# Side-chain changes in a minibinder against a Planctomycetota sulfotransferase domain-containing protein

The surface covered by the binder combined a hydrophobic patch, formed largely by helices, with a short acidic strand and nearby basic side chains. It belonged to a sulfotransferase domain-containing protein from Planctomycetota, and the sequence used may represent a single domain.

Target: MPPAVTIVRNPWEWYVERWCRVRGHPMTCFFGSFSEYLEEVRRGERFPDFRTQTWCLMEWLGANDADDVIRFENLFDEIVRIVLKYARDNVMAVYDACGQGPVERMTAEEIVRYFISQEWHYRPALTPEGEPPGDYKRYYTEENRRWVEEWDEIIIKGFGYTFD

Starting minibinder, 69 residues: SDDDDSDETNEVKLKLLLKRFENLTPDDSELQEAVKKRVKELVDAGKIKEAVKYAKKAIKKVKEMKFGP

All structures and outcomes here were computed predictions, untested by experiment.

The binder's first helix laid Val12, Leu16 and Leu17 across a patch that included target Leu57, Met58, Leu61, Ile154 and Phe159. Binder Lys13 and Lys56 paired with target Asp67. Each mutant was built on, and compared with, the best design up to that point, called the baseline.

1. When Asp5Glu was introduced in the binder's N-terminal loop, the predicted complex was tighter. Asp5 had formed a salt bridge with target Arg81, whereas Glu5 hydrogen-bonded to the backbone of target Val69, and binder Glu8 gained a salt bridge with target Arg71. These gains apparently outweighed the like charges of nearby target Asp67 and Asp68. The substitution was kept.

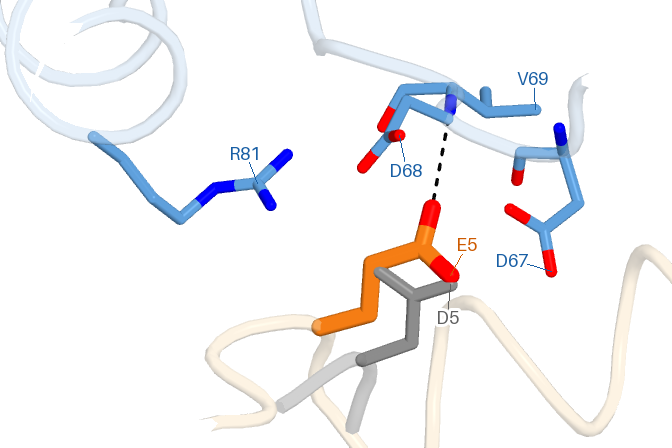
Asp5Glu, with the old side chain gray, the new one orange, and target Asp67, Asp68, Val69 and Arg81 blue. These views use one predicted model apiece and draw its polar contacts as dashes; the text goes by what most predictions agree on, which may be fewer bonds.

2. Applied to the first helix, Glu8Asn + Lys15Phe was predicted to be highly detrimental to binding. Asn8 lost the glutamate's contacts with target Arg71 and Phe159 and only grazed Gly158, while Phe15 lay against target Ile154 as the lysine had. Binder Lys56 also lost its bonds to target Asp65 and Asp67. Neither substitution could be blamed alone, and both were dropped.

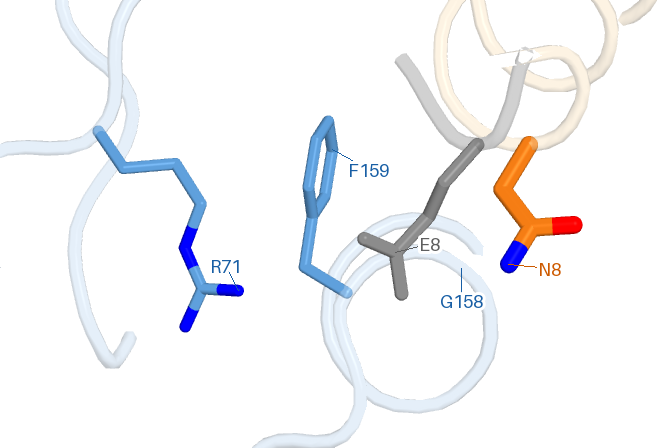
Glu8Asn with target Arg71, Gly158 and Phe159.

3. Following Asp3Glu + Arg20Tyr, the target was expected to be bound better than by the baseline. Loop position 3, previously without a stable partner, now reached target Arg81, Leu84 and Lys85 and formed a salt bridge with Arg88. In the first helix, Tyr20 gave up a salt bridge with target Glu59 but rested against Met58, Glu59 and Gly62. Either change could have helped, and both were carried forward.

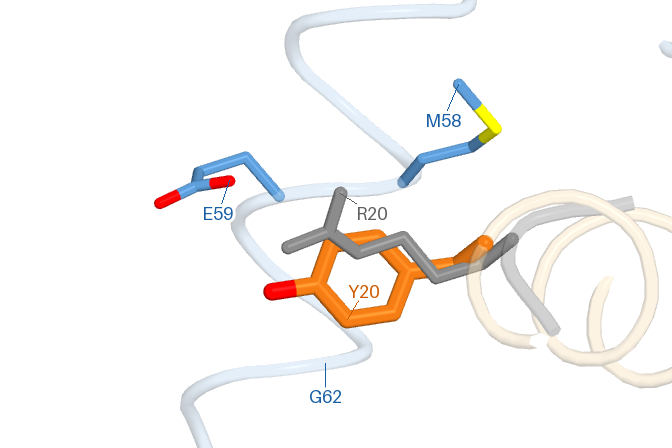
Arg20Tyr with target Met58, Glu59 and Gly62.

4. The binder with Glu5Asn + Lys13Tyr was a much weaker predicted hit than the baseline. In the first helix, Tyr13 still touched target Leu61 and Val69 but lost the lysine's salt bridge and hydrogen bond to Asp67. Asn5 bonded to the target backbone at Asp67 instead of Val69. Removing a positive charge beside the acidic strand was a plausible cost, and the pair was discarded.

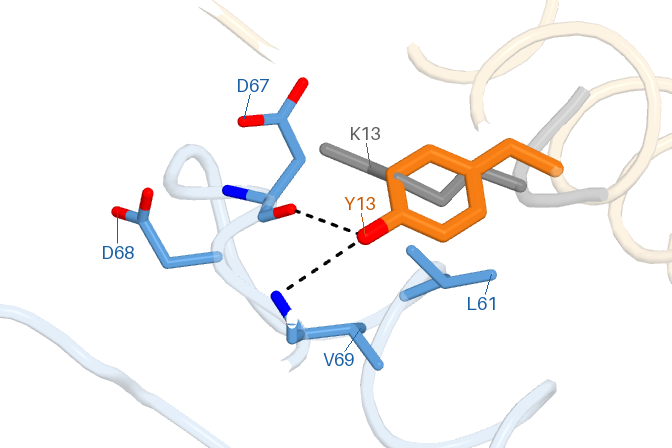
Lys13Tyr with target Leu61, Asp67, Asp68 and Val69.

5. Per the model, binding after Glu8His + Leu17Phe moved sharply downward. His8 exchanged contacts with target Arg71 and Phe159 for a hydrogen bond to the Gly158 backbone. Phe17, like the leucine, met target Leu61, while binder Glu3 came away from target Arg81, Leu84 and Lys85. The baseline stood.

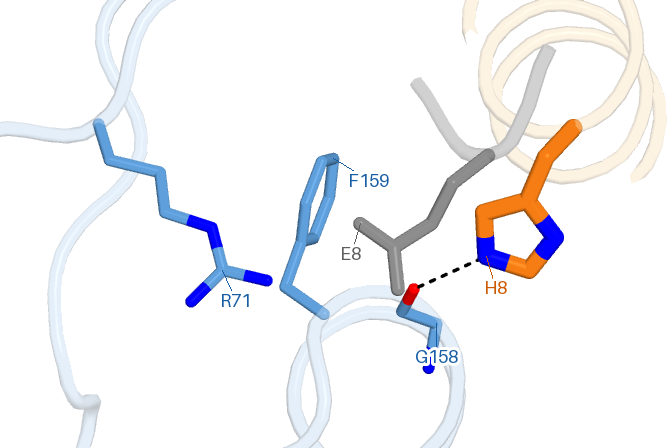
Glu8His with target Arg71, Gly158 and Phe159.

6. With Val12Thr + Tyr20Lys, the modelled complex was about as tight as before. Threonine, close to valine in shape, stayed against target Gly158 and Phe159. Lys20 touched target Met58 and Gly62 and restored the salt bridge with Glu59, perhaps offsetting contacts lost by binder Glu8 and Thr9. The mutant was not adopted.

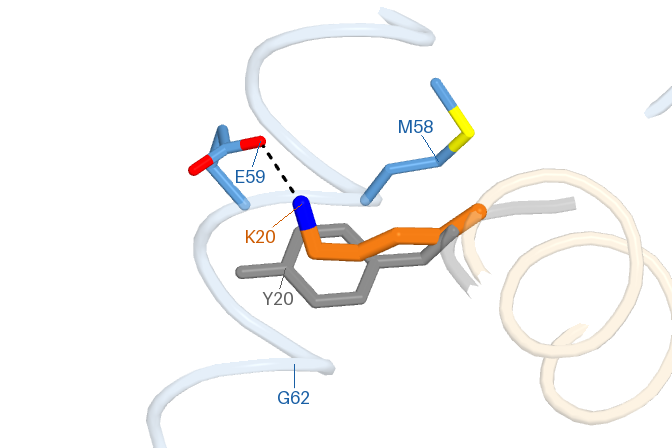
Tyr20Lys with target Met58, Glu59 and Gly62.

7. Glu8Leu + Lys63Asn was predicted to be detrimental to binding. Leu8 only brushed target Arg71 and Gly158 and, though hydrophobic, did not keep the contact with Phe159. In the binder's third helix, Asn63 lost the lysine's hydrogen bond to the backbone of target Gly62. Binder Glu3 shed contacts too, and the pair was set aside.

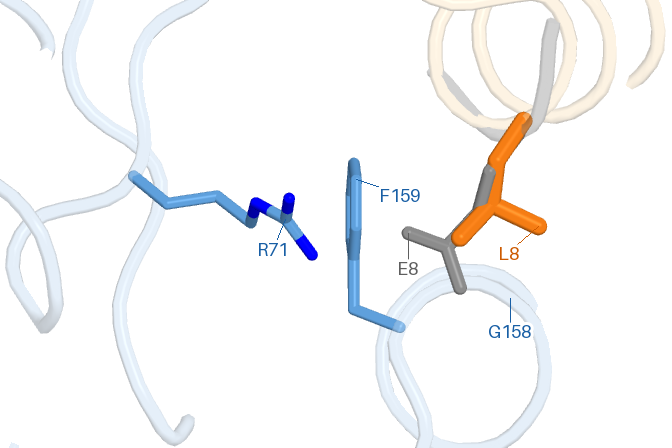
Glu8Leu with target Arg71, Gly158 and Phe159.

8. Following Tyr20Phe, the target was expected to be bound about as well as by the baseline. The ring still covered target Met58, Glu59 and Gly62, suggesting that the tyrosine hydroxyl added little. Tyr20 stayed.

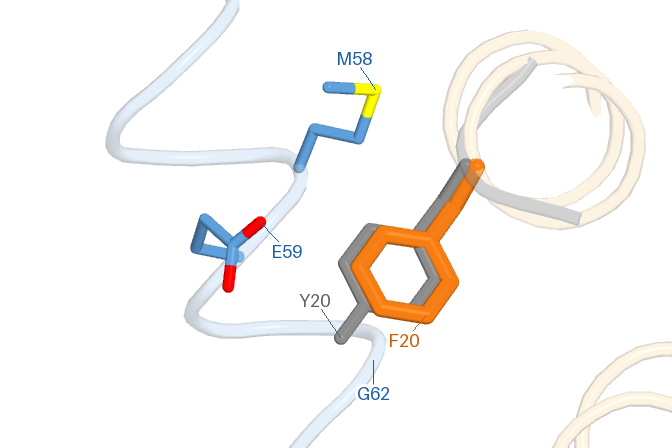
Tyr20Phe with target Met58, Glu59 and Gly62.

9. The binder carrying Glu3Tyr + Lys13Val was computed to be a far weaker hit. Short, uncharged Val13 still reached target Leu61 but no longer Val69 or Asp67. Tyr3 found no lasting partner, and binder Glu5 lost its hold on target Asp68 and Val69. The grip on the strand appeared to have loosened, and the mutant was dropped.

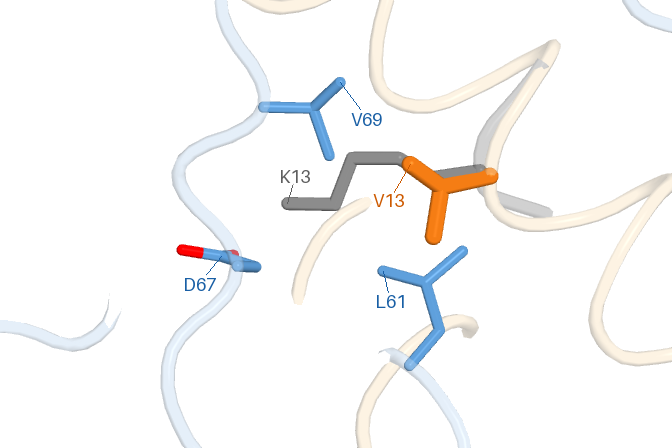
Lys13Val with target Leu61, Asp67 and Val69.

10. In the model, binding after Glu3Tyr + Asn23Gln moved upward. This time, with Lys13 present, Tyr3 lay against target Arg81, Leu84 and Lys85 and kept its backbone hydrogen bond to Arg81, though the Arg88 salt bridge was gone. An aromatic ring can suit the long aliphatic stems of such basic residues. Binder Asp4 gained a salt bridge with target Lys85, while Gln23 in the first helix only skimmed target Met58, as Asn23 had. The contacts pointed to Tyr3 without isolating it, and both substitutions joined the baseline.

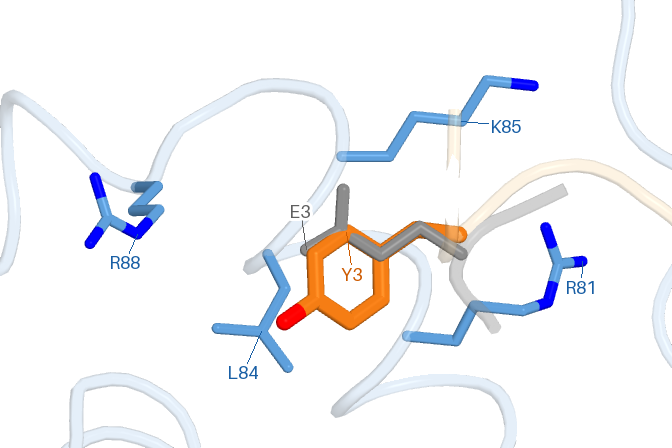
Glu3Tyr with target Arg81, Leu84, Lys85 and Arg88.

11. When Tyr3Asp + Glu8Asp was introduced, the predicted complex was weaker. Position 3 let go of target Arg81, Leu84 and Lys85, and position 8 of target Arg71 and Phe159. Aspartate was probably too short at both sites, and neither change was kept.

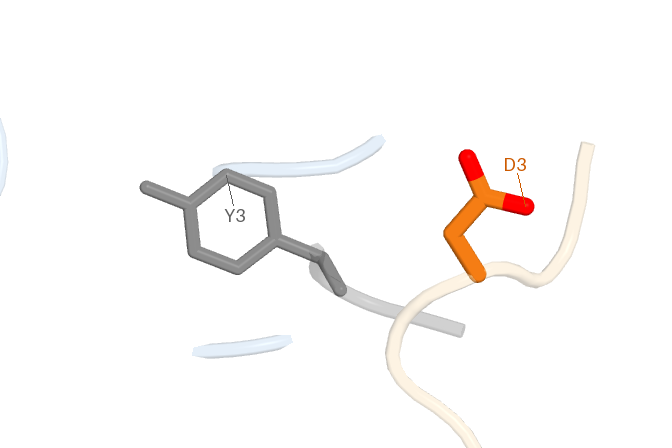
Tyr3Asp, with the old binder laid onto the new pose and no target residue near enough to draw.

12. Applied to the first helix, Val12His + Lys19His was predicted to be severely detrimental to binding. Val12 had sat against target Gly158 and Phe159, and Lys19 against target Met58 and Ile154. The mutant could not be placed reliably on the target, so no new contacts explained the result. It was discarded.

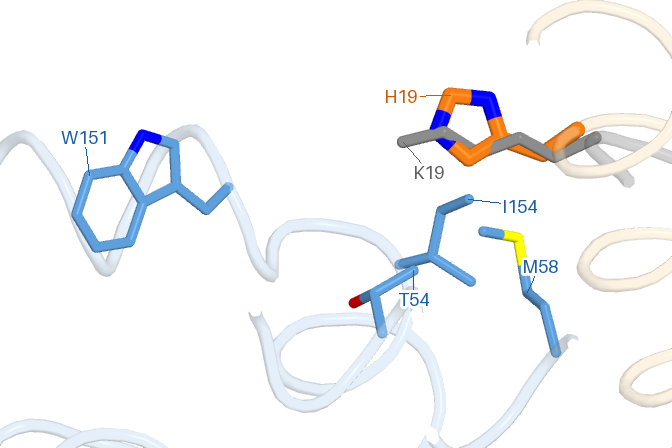
Lys19His with target Thr54, Met58, Trp151 and Ile154.

13. After Glu8Gln, predicted binding was about as good as the baseline's. Gln8 lost the salt bridge with target Arg71 but stayed against Phe159 and hydrogen-bonded to the Gly158 backbone. Asn, His, Leu and Asp had all lost that packing, so glutamate's length and shape seemed to matter more than its charge. Glu8 remained.

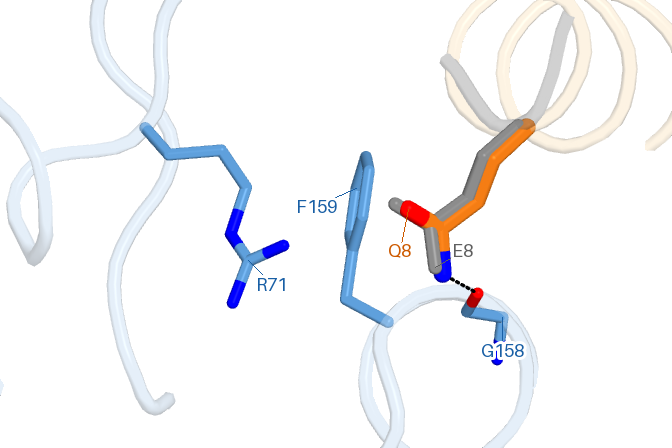
Glu8Gln with target Arg71, Gly158 and Phe159.

14. The binder with Thr9Arg + Lys15Gln, both in the first helix, was a weaker predicted hit. Where Thr9 had leaned on target Val69, Arg9 bonded to its backbone and paired with target Glu78, but came near the like charge of Arg81. Gln15 still touched target Ile154. Repulsion, or contacts lost by binder Tyr3 and Asp4, may have outweighed the new bonds. The baseline was unchanged.

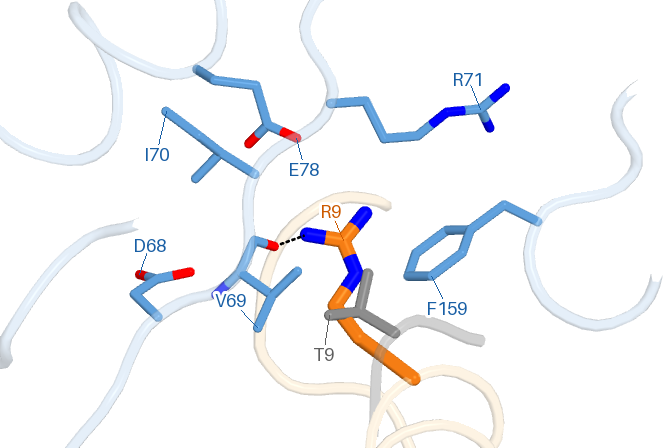
Thr9Arg with target Asp68, Val69, Arg71 and Glu78.

15. Modelled binding after Val12Glu moved steeply downward. Valine's fit against target Gly158 and Phe159 gave way to a complex with no dependable arrangement. Since threonine had been tolerated and the histidine mutant had not, this site probably called for a small, uncharged side chain. Val12 was retained.

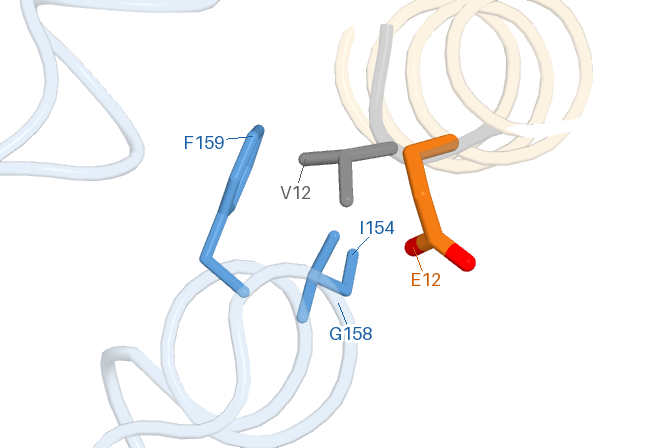
Val12Glu with target Ile154, Gly158 and Phe159.

16. With Glu5Ser + Glu8Asp, the computed complex was much weaker. Ser5 hydrogen-bonded to target Arg81 instead of the Val69 backbone, and binder Tyr3 lost its own contacts with that arginine. Asp8 again fell short of target Arg71 and Phe159. Both shortenings may have contributed, and neither was kept.

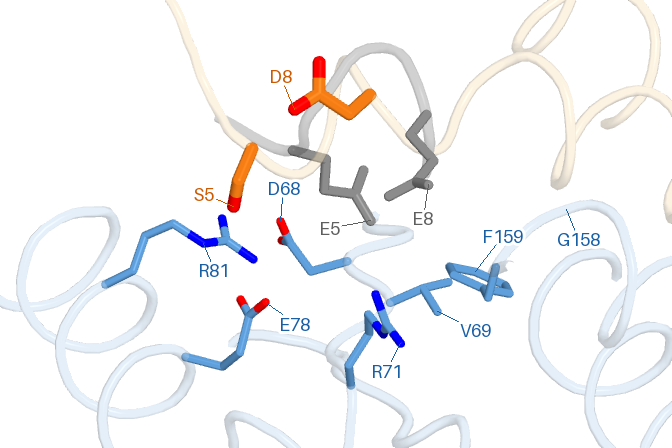
Glu5Ser + Glu8Asp with target Val69, Arg71, Arg81 and Phe159.

17. Leu16Phe was predicted to be strongly detrimental to binding. Leu16, in the middle of the first helix, had nestled among target Leu57, Met58, Leu61 and Ile154. Phe16 touched all of these plus target Thr54 and Ile155, so the contacts alone did not explain the decline. The ring may have crowded a site that leucine already filled, and Leu16 stayed.

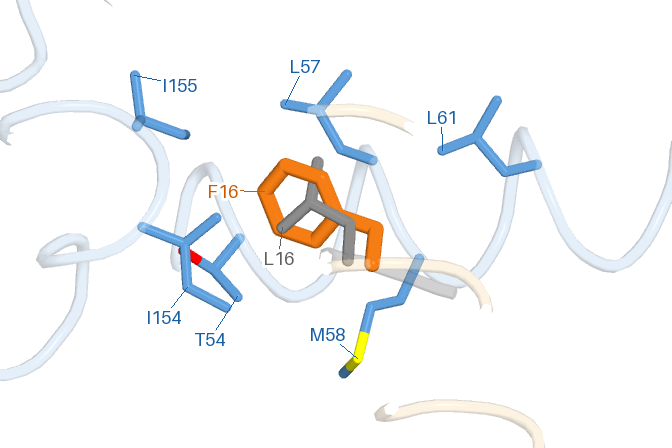
Leu16Phe with target Thr54, Leu57, Met58, Leu61, Ile154 and Ile155.

The best design overall was mutant 10, which carried Asp3Tyr + Asp5Glu + Arg20Tyr + Asn23Gln relative to the start. It was predicted to bind far better than the starting design, with a confidently modelled interface.

Final design: SDYDESDETNEVKLKLLLKYFEQLTPDDSELQEAVKKRVKELVDAGKIKEAVKYAKKAIKKVKEMKFGP

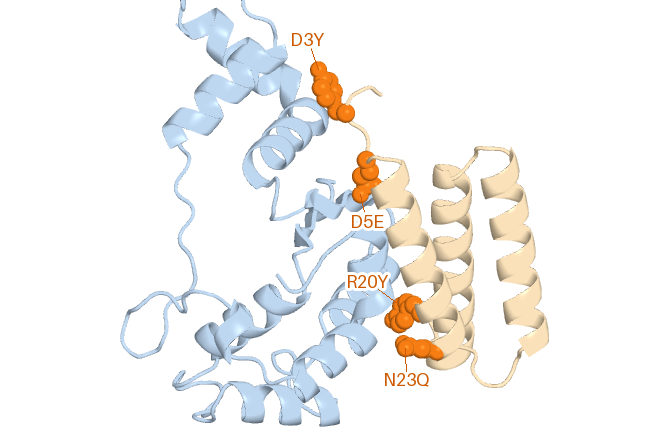
The whole final complex, with the target pale blue, the binder pale orange and the side chains that differ from the start as orange spheres.

Against this target, the predictions favored a helix with modestly sized hydrophobic side chains at its centre: Val12 on target Gly158 and Phe159, and Leu16 among target Leu57, Met58, Leu61 and Ile154. Beside these, they favored Lys13, which both packed against the target and paired with its Asp67, and glutamate or glutamine at binder position 8. In the binder's loop they preferred Glu5, which reached the backbone of target Val69, and, on less direct evidence, Tyr3 against target Arg81, Leu84 and Lys85. Binder position 20 was more permissive, accepting tyrosine, phenylalanine or, in a paired change, lysine.

The clearest things to avoid, by the same predictions, were a negative charge at binder position 12 and an aromatic ring at 16. Mutants that replaced Lys13 or shortened Glu5 or Glu8 also fared poorly, although each of those carried more than one substitution.